The target is a LuxR family transcriptional regulator from Actinomycetes.

Target sequence: MFGPRPTSILADSYLYSGRNDPGYDAFRDRVERLPNHLRATFDLLIQALPNKTIAKRLGLSEATVRSYISEIFAALGYTNRGELTITAIKAGY

Starting binder sequence: SGERRAALKTLVERMSGKVDYYVRKKRFAMALYNTSLAASVAADMNDSKGIKALYRKLQAARRREPNEDHRDALQIILDFIQEKHGKYLQ

Co-folded model of the target and the binder:
């Protein structure tokens, strides 16, 4: 009986969770409860787009985008934009 | 072991190559994701040189980038490394 090579096992341990991974159900539930105006900002935020670009696309001021991102962080329990983006990708967004 | 460390180093190099690919394609969320993977493996190895190299490479990419929005996206990735793995950058 032979298992996978060590590099393959290590790669698998760092790999991809999909949208069906139950470890992200709570995160997805919180995202799906976001008010529509926050959700629109969230969808662009997780593309690693800067605030200026998000503001242009949504027809908002940059100040409003900063305020919405702060609300998204509070609702989802994040303080780091990169960490939120990575979690969203892992959760299947 | 030396074999395990060599395998992890290969994995970091592979993920770092994906960072370069996604930066070139202007897919910065995927670049960030692969940065997170590469940095996490390097951190598990206590490989400060590997994390510094990844960070410096992204700094250089940002400096060369003519598009302001793309520079800002690269800054998001740099800020992630500093916030999550900043102890390795000292």
């Amino acid at each position: 009986m032979f298992g996978p090579r060590p590099t393959s096992i290590l790669a698998d341990s760092y790999l991809y969770s999909g949208r069906n991974d139950p470890g992200y159900d709570a995160f997805r539930d919180r995202v799906e409860r976001l008010p529509n105006h926050l959700r629109a900002t969230f969808d662009l935020l997780i593309q690693a787009l800067p605030n200026k670009t998000i503001a242009k696309r949504l027809g908002l001021s940059e100040a409003t985008v900063r305020s919405y991102i702060s609300e998204i962080f509070a609702a989802l329990g994040y303080t780091n934009r990169g960490e939120l983006t990575i979690t969203a990708i892992k959760a299947g967004y | 072991s030396g074999e395990r460390r060599a395998a992890l180093k290969t994995l970091v190099e592979r993920m770092s190559g994906k960072v370069d690919y996604y930066v070139r394609k202007k897919r910065f969320a995927m670049a960030l994701y692969n940065t997170s993977l590469a940095a996490s493996v390097a951190a598990d190895m206590n490989d400060s040189k590997g994390i510094k190299a990844l960070y410096r490479k992204l700094q250089a990419a940002r400096r060369r980038e003519p598009n302001e929005d793309h520079r800002d996206a690269l800054q998001i990735i740099l800020d992630f490394i500093q916030e999550k793995h900043g102890k390795y950058l000292q």

All structures and changes in binding described here are computed rather than measured.

## Trial 1

Q: The starting binder is the first template, the design on which edits are made. Its Asp72, in helix 4, rests against target Pro50. What's the likely effect of asparagine in place of Asp72?

A: Likely a loss in binding. Asn72 makes no lasting target contact, although binder Asp44 gains packing against target Tyr14. Aspartate and asparagine are similar in size, so the negative charge may help seat this part of the helix. The edit is dropped.

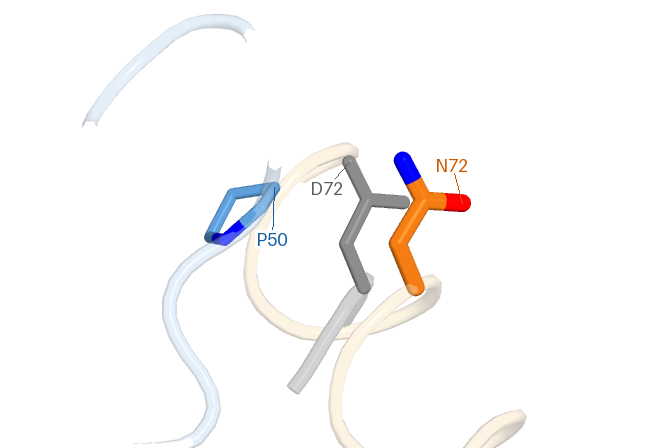
Asparagine in place of binder Asp72 near target Pro50, with the old side chain gray, the new one orange and the target blue. Dashes in these pictures mark polar contacts in a single prediction; the text goes by what most predictions agree on, which may be fewer bonds.

## Trial 2

Q: Binder Ala7, in helix 1, lies against target Thr7. Is lysine in place of Ala7 predicted to strengthen or weaken binding?

A: Neither; predicted binding stays about the same. Lys7 finds no stable partner, and binder Leu11 loses contact with target Tyr14, suggesting that neither contact contributes much. The template stays.

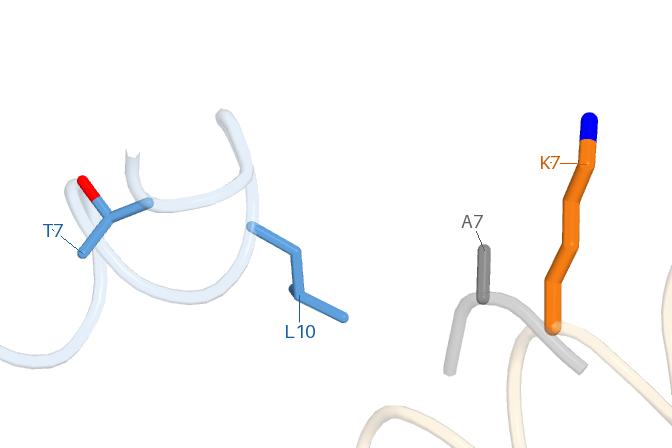
Lysine in place of binder Ala7, with target Thr7 and Leu10.

## Trial 3

Q: Does glutamate in place of binder Ala7, the same neighbour of target Thr7, weaken the interaction?

A: No, the modelled interaction is essentially unaffected. Glu7 has no settled contact, binder Leu11 leaves target Tyr14, and binder Phe80 leaves target Glu83. Position 7 appears to tolerate either charge. The template keeps alanine.

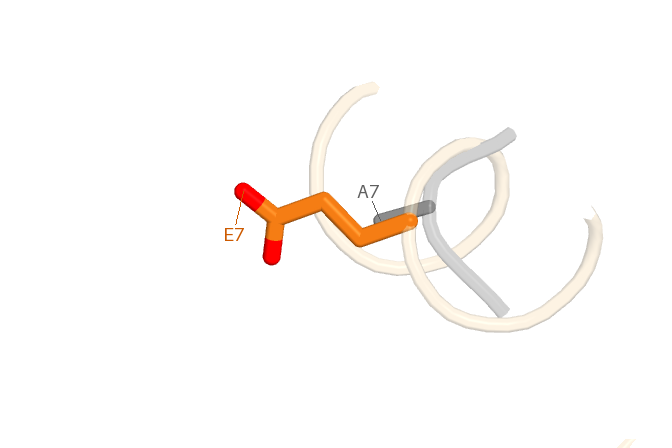
Glutamate in place of binder Ala7, with the old binder overlaid on the new pose and no target residue near enough to draw.

## Trial 4

Q: In binder helix 4, Asp72 touches target Pro50, while Phe80 covers target Gly82, Glu83 and Ile86. Do leucine in place of Asp72 and histidine in place of Phe80 together improve complementarity?

A: No, predicted binding worsens. Leu72 still meets Pro50, but His80 retains only Ile86. A smaller, more polar ring may cover this patch less well, and losing the charge at 72 may also matter. The effects cannot be separated, and both edits are dropped.

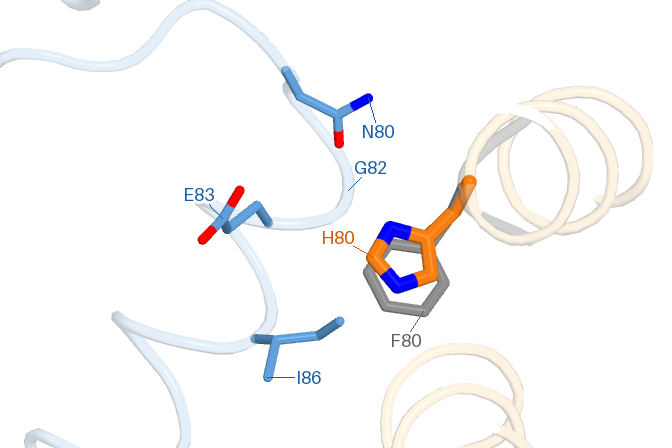
Histidine in place of binder Phe80, with target Asn80, Gly82, Glu83 and Ile86.

## Trial 5

Q: Binder Ala73, in helix 4, only grazes Ala48 in a target loop. Will the target be bound less tightly with serine in place of Ala73?

A: No, it is predicted to be bound far more tightly. Ser73 forms a hydrogen bond to the backbone of Ala48. Loops often expose backbone polar groups, and the hydroxyl probably satisfies one while adding little bulk. Elsewhere, binder Ala7 picks up target Pro6, and binder Asp69 stops packing against target Pro50. This variant becomes the template.

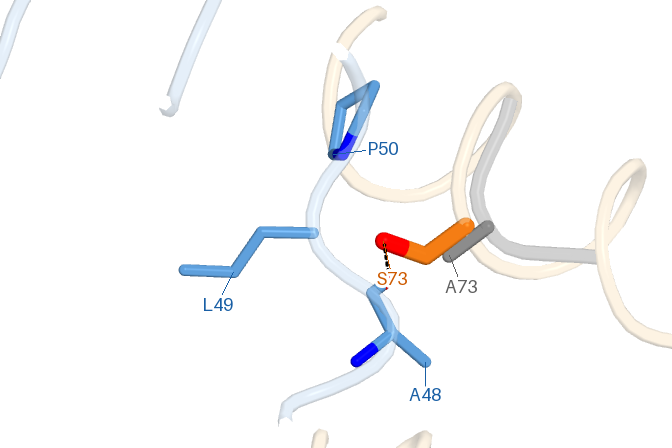
Serine in place of binder Ala73, with target Ala48, Leu49 and Pro50.

## Trial 6

Q: In this template, binder Phe80 sits against target Gly82 and Ile86. Is tryptophan in place of Phe80 affinity-enhancing, affinity-reducing or affinity-neutral?

A: Affinity-enhancing, by prediction. Trp80 keeps both contacts and adds packing and a hydrogen bond with target Glu83, while binder Tyr33 loses target Ile86. The gain plausibly comes from the broader ring and its NH, a donor that phenylalanine lacks. Trp80 joins the template.

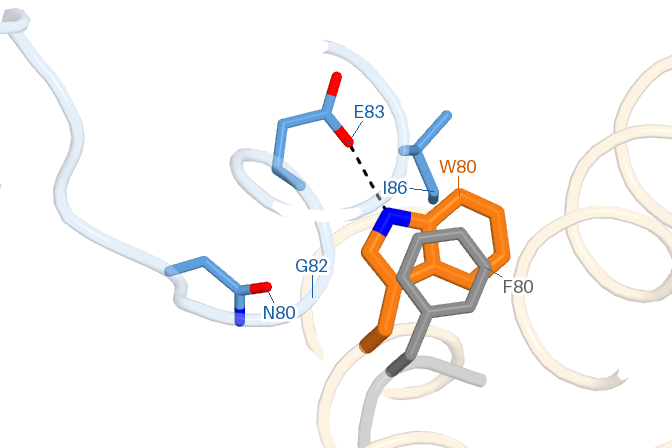
Tryptophan in place of binder Phe80, with target Asn80, Gly82, Glu83 and Ile86.

## Trial 7

Q: In binder helix 1, Arg4 leans on target Leu10, and Met15 brushes target Tyr14. What's the likely effect of glutamate in place of Arg4 with serine in place of Met15?

A: Likely no real change in predicted binding. Glu4 just reaches target Ser8, and Ser15 has no regular partner. Binder Leu8 gains target Ala11 and Tyr14, and binder Leu11 gains target Pro6, which may offset the losses. Neither edit is kept.

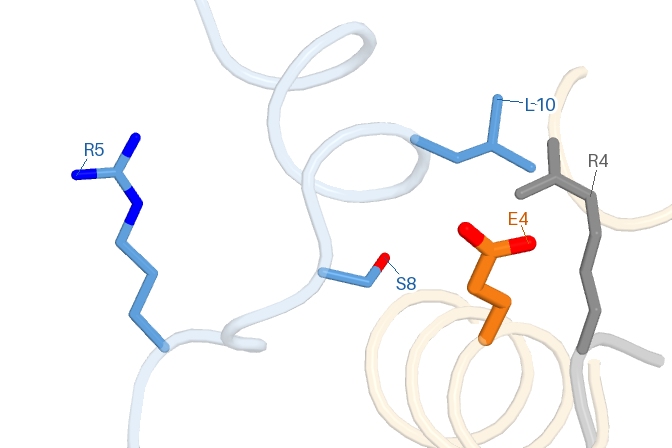
Glutamate in place of binder Arg4, with target Arg5, Ser8 and Leu10.

## Trial 8

Q: Binder Leu32, in helix 2, nestles against target Gly82, Thr85 and Ile86. Is alanine in place of Leu32 predicted to strengthen or weaken binding?

A: Predicted to weaken it. Ala32 manages only a glancing contact with Ile86. A methyl group is probably too short to bury the surface that leucine covers on this target helix. The template keeps Leu32.

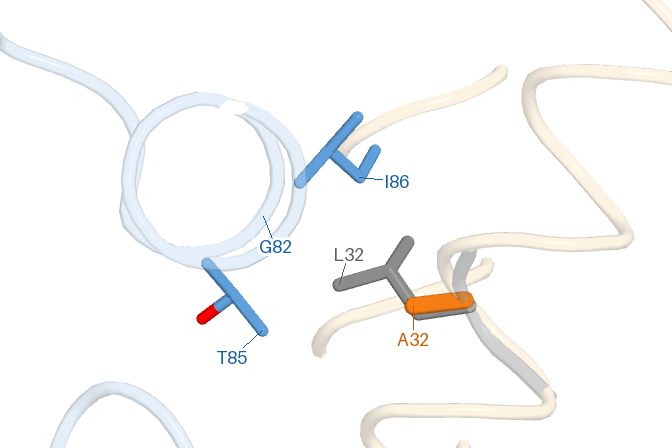
Alanine in place of binder Leu32, with target Gly82, Thr85 and Ile86.

## Trial 9

Q: Binder Ala38, in helix 2, has no consistent contact with the target. Does leucine in place of Ala38 weaken the interaction?

A: No, the computed interaction is essentially unaffected. Leu38 does not engage the target either, so its extra hydrophobic surface presumably adds nothing to the interface. The template is unchanged.

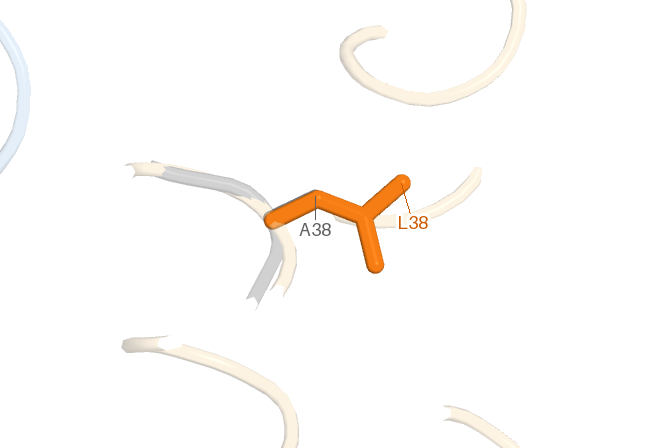
Leucine in place of binder Ala38, with no target residue close enough to show.

## Trial 10

Q: Binder Ile76, in helix 4, fits against target Ala48 and Arg81. Does phenylalanine in place of Ile76 improve complementarity?

A: No, modelled binding worsens. Phe76 keeps both partners and adds target Gly82, while binder Met30 and Tyr33 gain target Ile89 and Ile86, respectively. However, binder Trp80 loses its packing and hydrogen bond with target Glu83, and the binder's own Glu83 stops packing against target Asn80. The bulky ring seems to disturb neighbouring contacts worth more than those it adds. Ile76 stays.

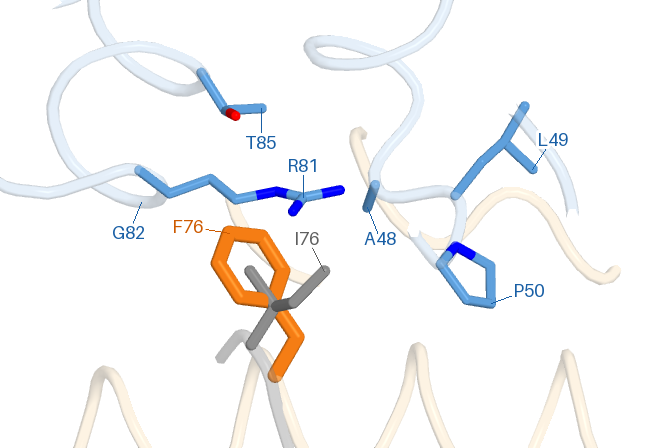
Phenylalanine in place of binder Ile76, with target residues including Ala48, Arg81 and Gly82.

## Trial 11

Q: Binder Glu83, in helix 4, lies against target Asn80 and hydrogen-bonds to it. Will the target be bound less tightly with glycine in place of Glu83?

A: No, about equally tightly in the prediction. Gly83 gives up the hold on Asn80, while binder Thr10 gains contact with target Thr7. The lost hydrogen bond may be worth little because water can substitute for it. The edit is not carried forward.

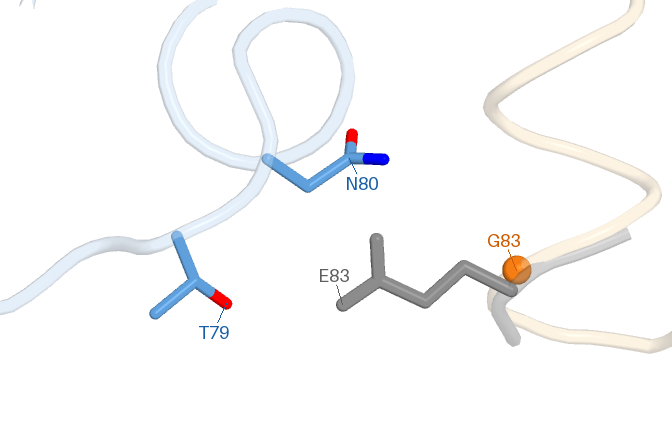
Glycine in place of binder Glu83, with target Thr79 and Asn80.

## Trial 12

Q: Binder Glu3 lies in a loop with no persistent target contact, and binder Glu83 still engages target Asn80. Categorise threonine in place of Glu3 with phenylalanine in place of Glu83: affinity-enhancing, affinity-reducing or affinity-neutral?

A: Predicted to be affinity-enhancing. Thr3 remains without a partner. Phe83 forgoes the hydrogen bond but lies against both target Asn80 and target Glu83. Added ring packing and the removal of a negative charge near the target's glutamate could explain the gain, though neither edit is tested alone. Both enter the template.

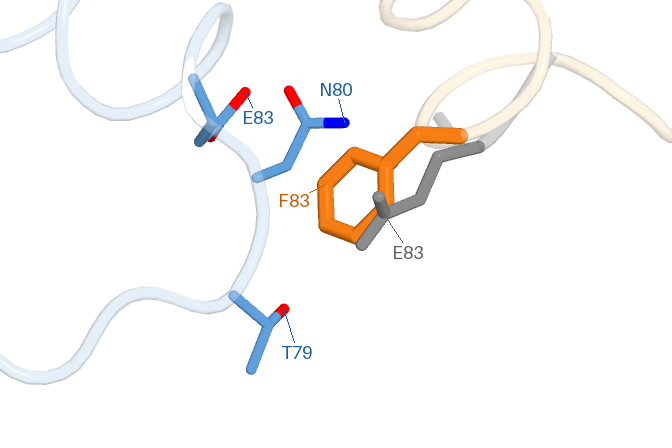
Phenylalanine in place of binder Glu83, with target Thr79, Asn80 and Glu83.

## Trial 13

Q: In binder helix 4, Ile76 contacts target Ala48 and Arg81, and Asp79 skims target Asn80. What's the likely effect of valine in place of Ile76 with glycine in place of Asp79?

A: Likely a loss in binding. Val76 keeps Arg81 but loses Ala48, and Gly79 remains marginally in touch with Asn80. Valine may be too short, and glycine may destabilise the helix, so either edit could be responsible. Both are dropped.

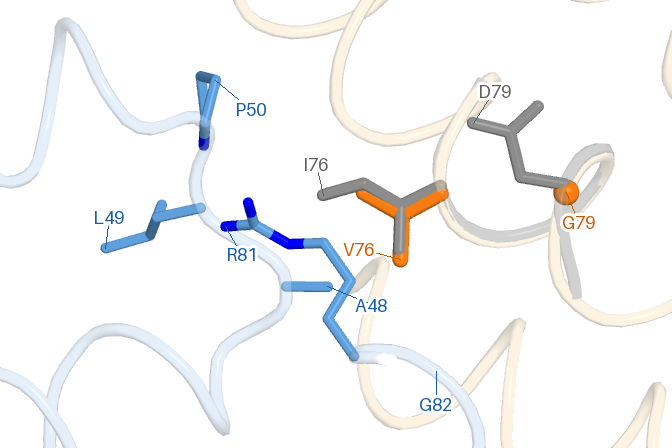
Valine in place of binder Ile76 and glycine in place of binder Asp79, with target residues including Ala48 and Arg81.

## Trial 14

Q: Binder Ser36, in helix 2, touches target Ile86. Is isoleucine in place of Ser36 predicted to strengthen or weaken binding?

A: Predicted to weaken it greatly. Ile36 still meets Ile86, and binder Tyr33 shifts there from target Ile89, but binder Leu32 and Trp80 both lose Ile86. Isoleucine branches close to the backbone, and that stiff bulk probably pushes the surrounding packing apart. The template keeps Ser36.

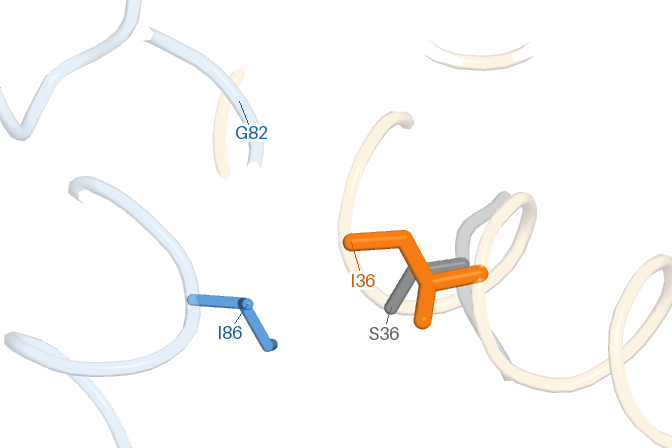
Isoleucine in place of binder Ser36, with target Gly82 and Ile86.

## Trial 15

Q: Binder Phe83 rests on target Asn80 and Glu83. Does tyrosine in place of Phe83 weaken the interaction?

A: No, the predicted interaction is essentially unaffected. Tyr83 touches the same residues, suggesting that the ring does the work and the hydroxyl adds little. Phe83 stays in the template.

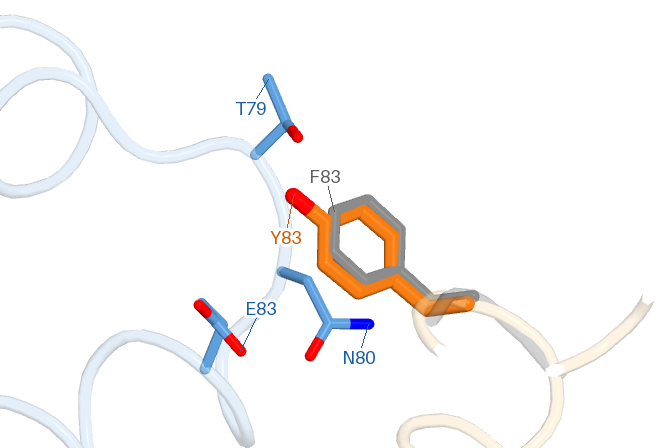
Tyrosine in place of binder Phe83, with target Thr79, Asn80 and Glu83.

## Trial 16

Q: Binder Leu8, in helix 1, contacts target Leu10, and binder Ser36 contacts target Ile86. Does glutamate in place of both Leu8 and Ser36 improve complementarity?

A: No, computed binding is about unchanged. Glu8 lets go of the target, while Glu36 keeps Ile86 and forms a salt bridge with target Lys90. A loss and a gain may cancel, or both may be small. Glutamate is flexible and unbranched near the backbone, which may let it fit where isoleucine does not. Neither edit is kept.

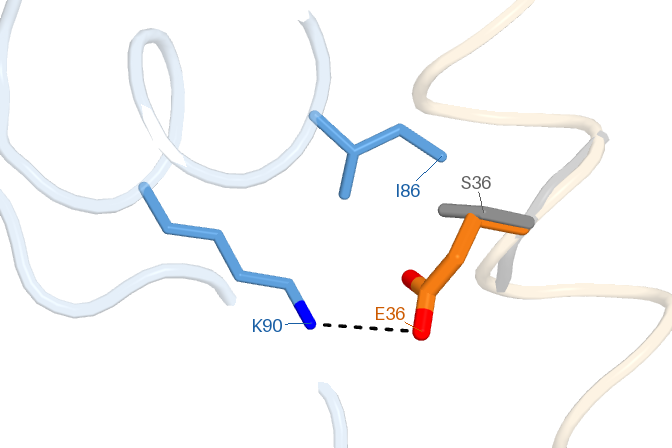
Glutamate in place of binder Ser36, with target Ile86 and Lys90.

## Trial 17

Q: In binder helix 1, Arg4 now only brushes target Leu10, and Leu11 lies against target Tyr14. Will the target be bound less tightly with lysine in place of Arg4 and aspartate in place of Leu11?

A: No, it is expected to be bound about equally tightly. Lys4 has no stable contact, and Asp11 trades the Tyr14 packing for a hydrogen bond to target Ser8. Helix 1 again seems able to exchange contacts at little cost. The template stays.

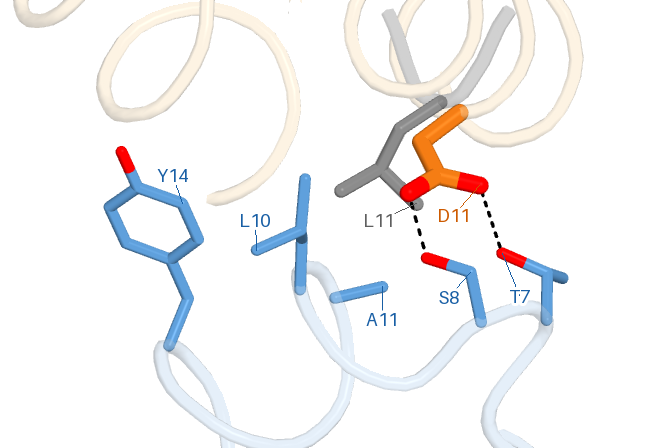
Aspartate in place of binder Leu11, with target residues including Ser8 and Tyr14.

## The best design

The best design has threonine in place of Glu3, serine in place of Ala73, tryptophan in place of Phe80 and phenylalanine in place of Glu83. It is predicted to bind far better than the starting binder, and its interface is modelled with confidence.

Final binder sequence: SGTRRAALKTLVERMSGKVDYYVRKKRFAMALYNTSLAASVAADMNDSKGIKALYRKLQAARRREPNEDHRDSLQIILDWIQFKHGKYLQ

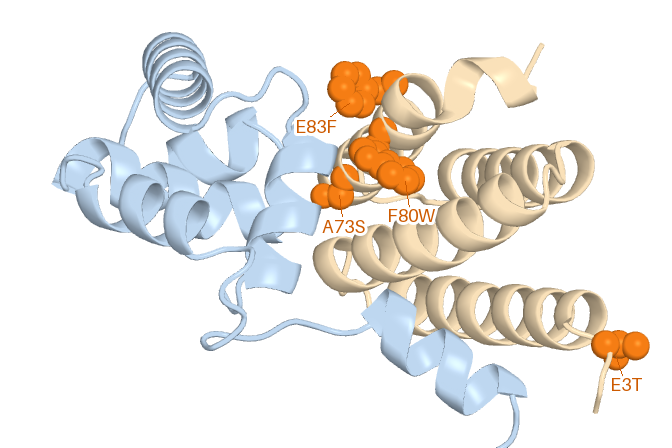
The whole final complex, with the target pale blue, the binder pale orange and the side chains that differ from the start as orange spheres.

## What this target wants

The predictions favor an interface carried by binder helices 2 and 4. At the target loop from Ala48 to Pro50, they favor aspartate at binder position 72, a small hydroxyl at 73 to bond with the backbone, and a medium aliphatic side chain, isoleucine, at 76. Across target Asn80 to Ile86, they favor leucine at binder position 32 and tryptophan at 80, which supplies both packing and a hydrogen bond. An aromatic ring at binder position 83 probably helps, with phenylalanine and tyrosine faring alike.

On the binder, the predictions argue most strongly against isoleucine at 36, and also against alanine at 32, asparagine at 72 and phenylalanine at 76. Leucine at 72, histidine at 80, valine at 76 and glycine at 79 are suspect, though each appears only in a paired edit. The edits tried in helix 1 and at position 38 make little difference to predicted binding.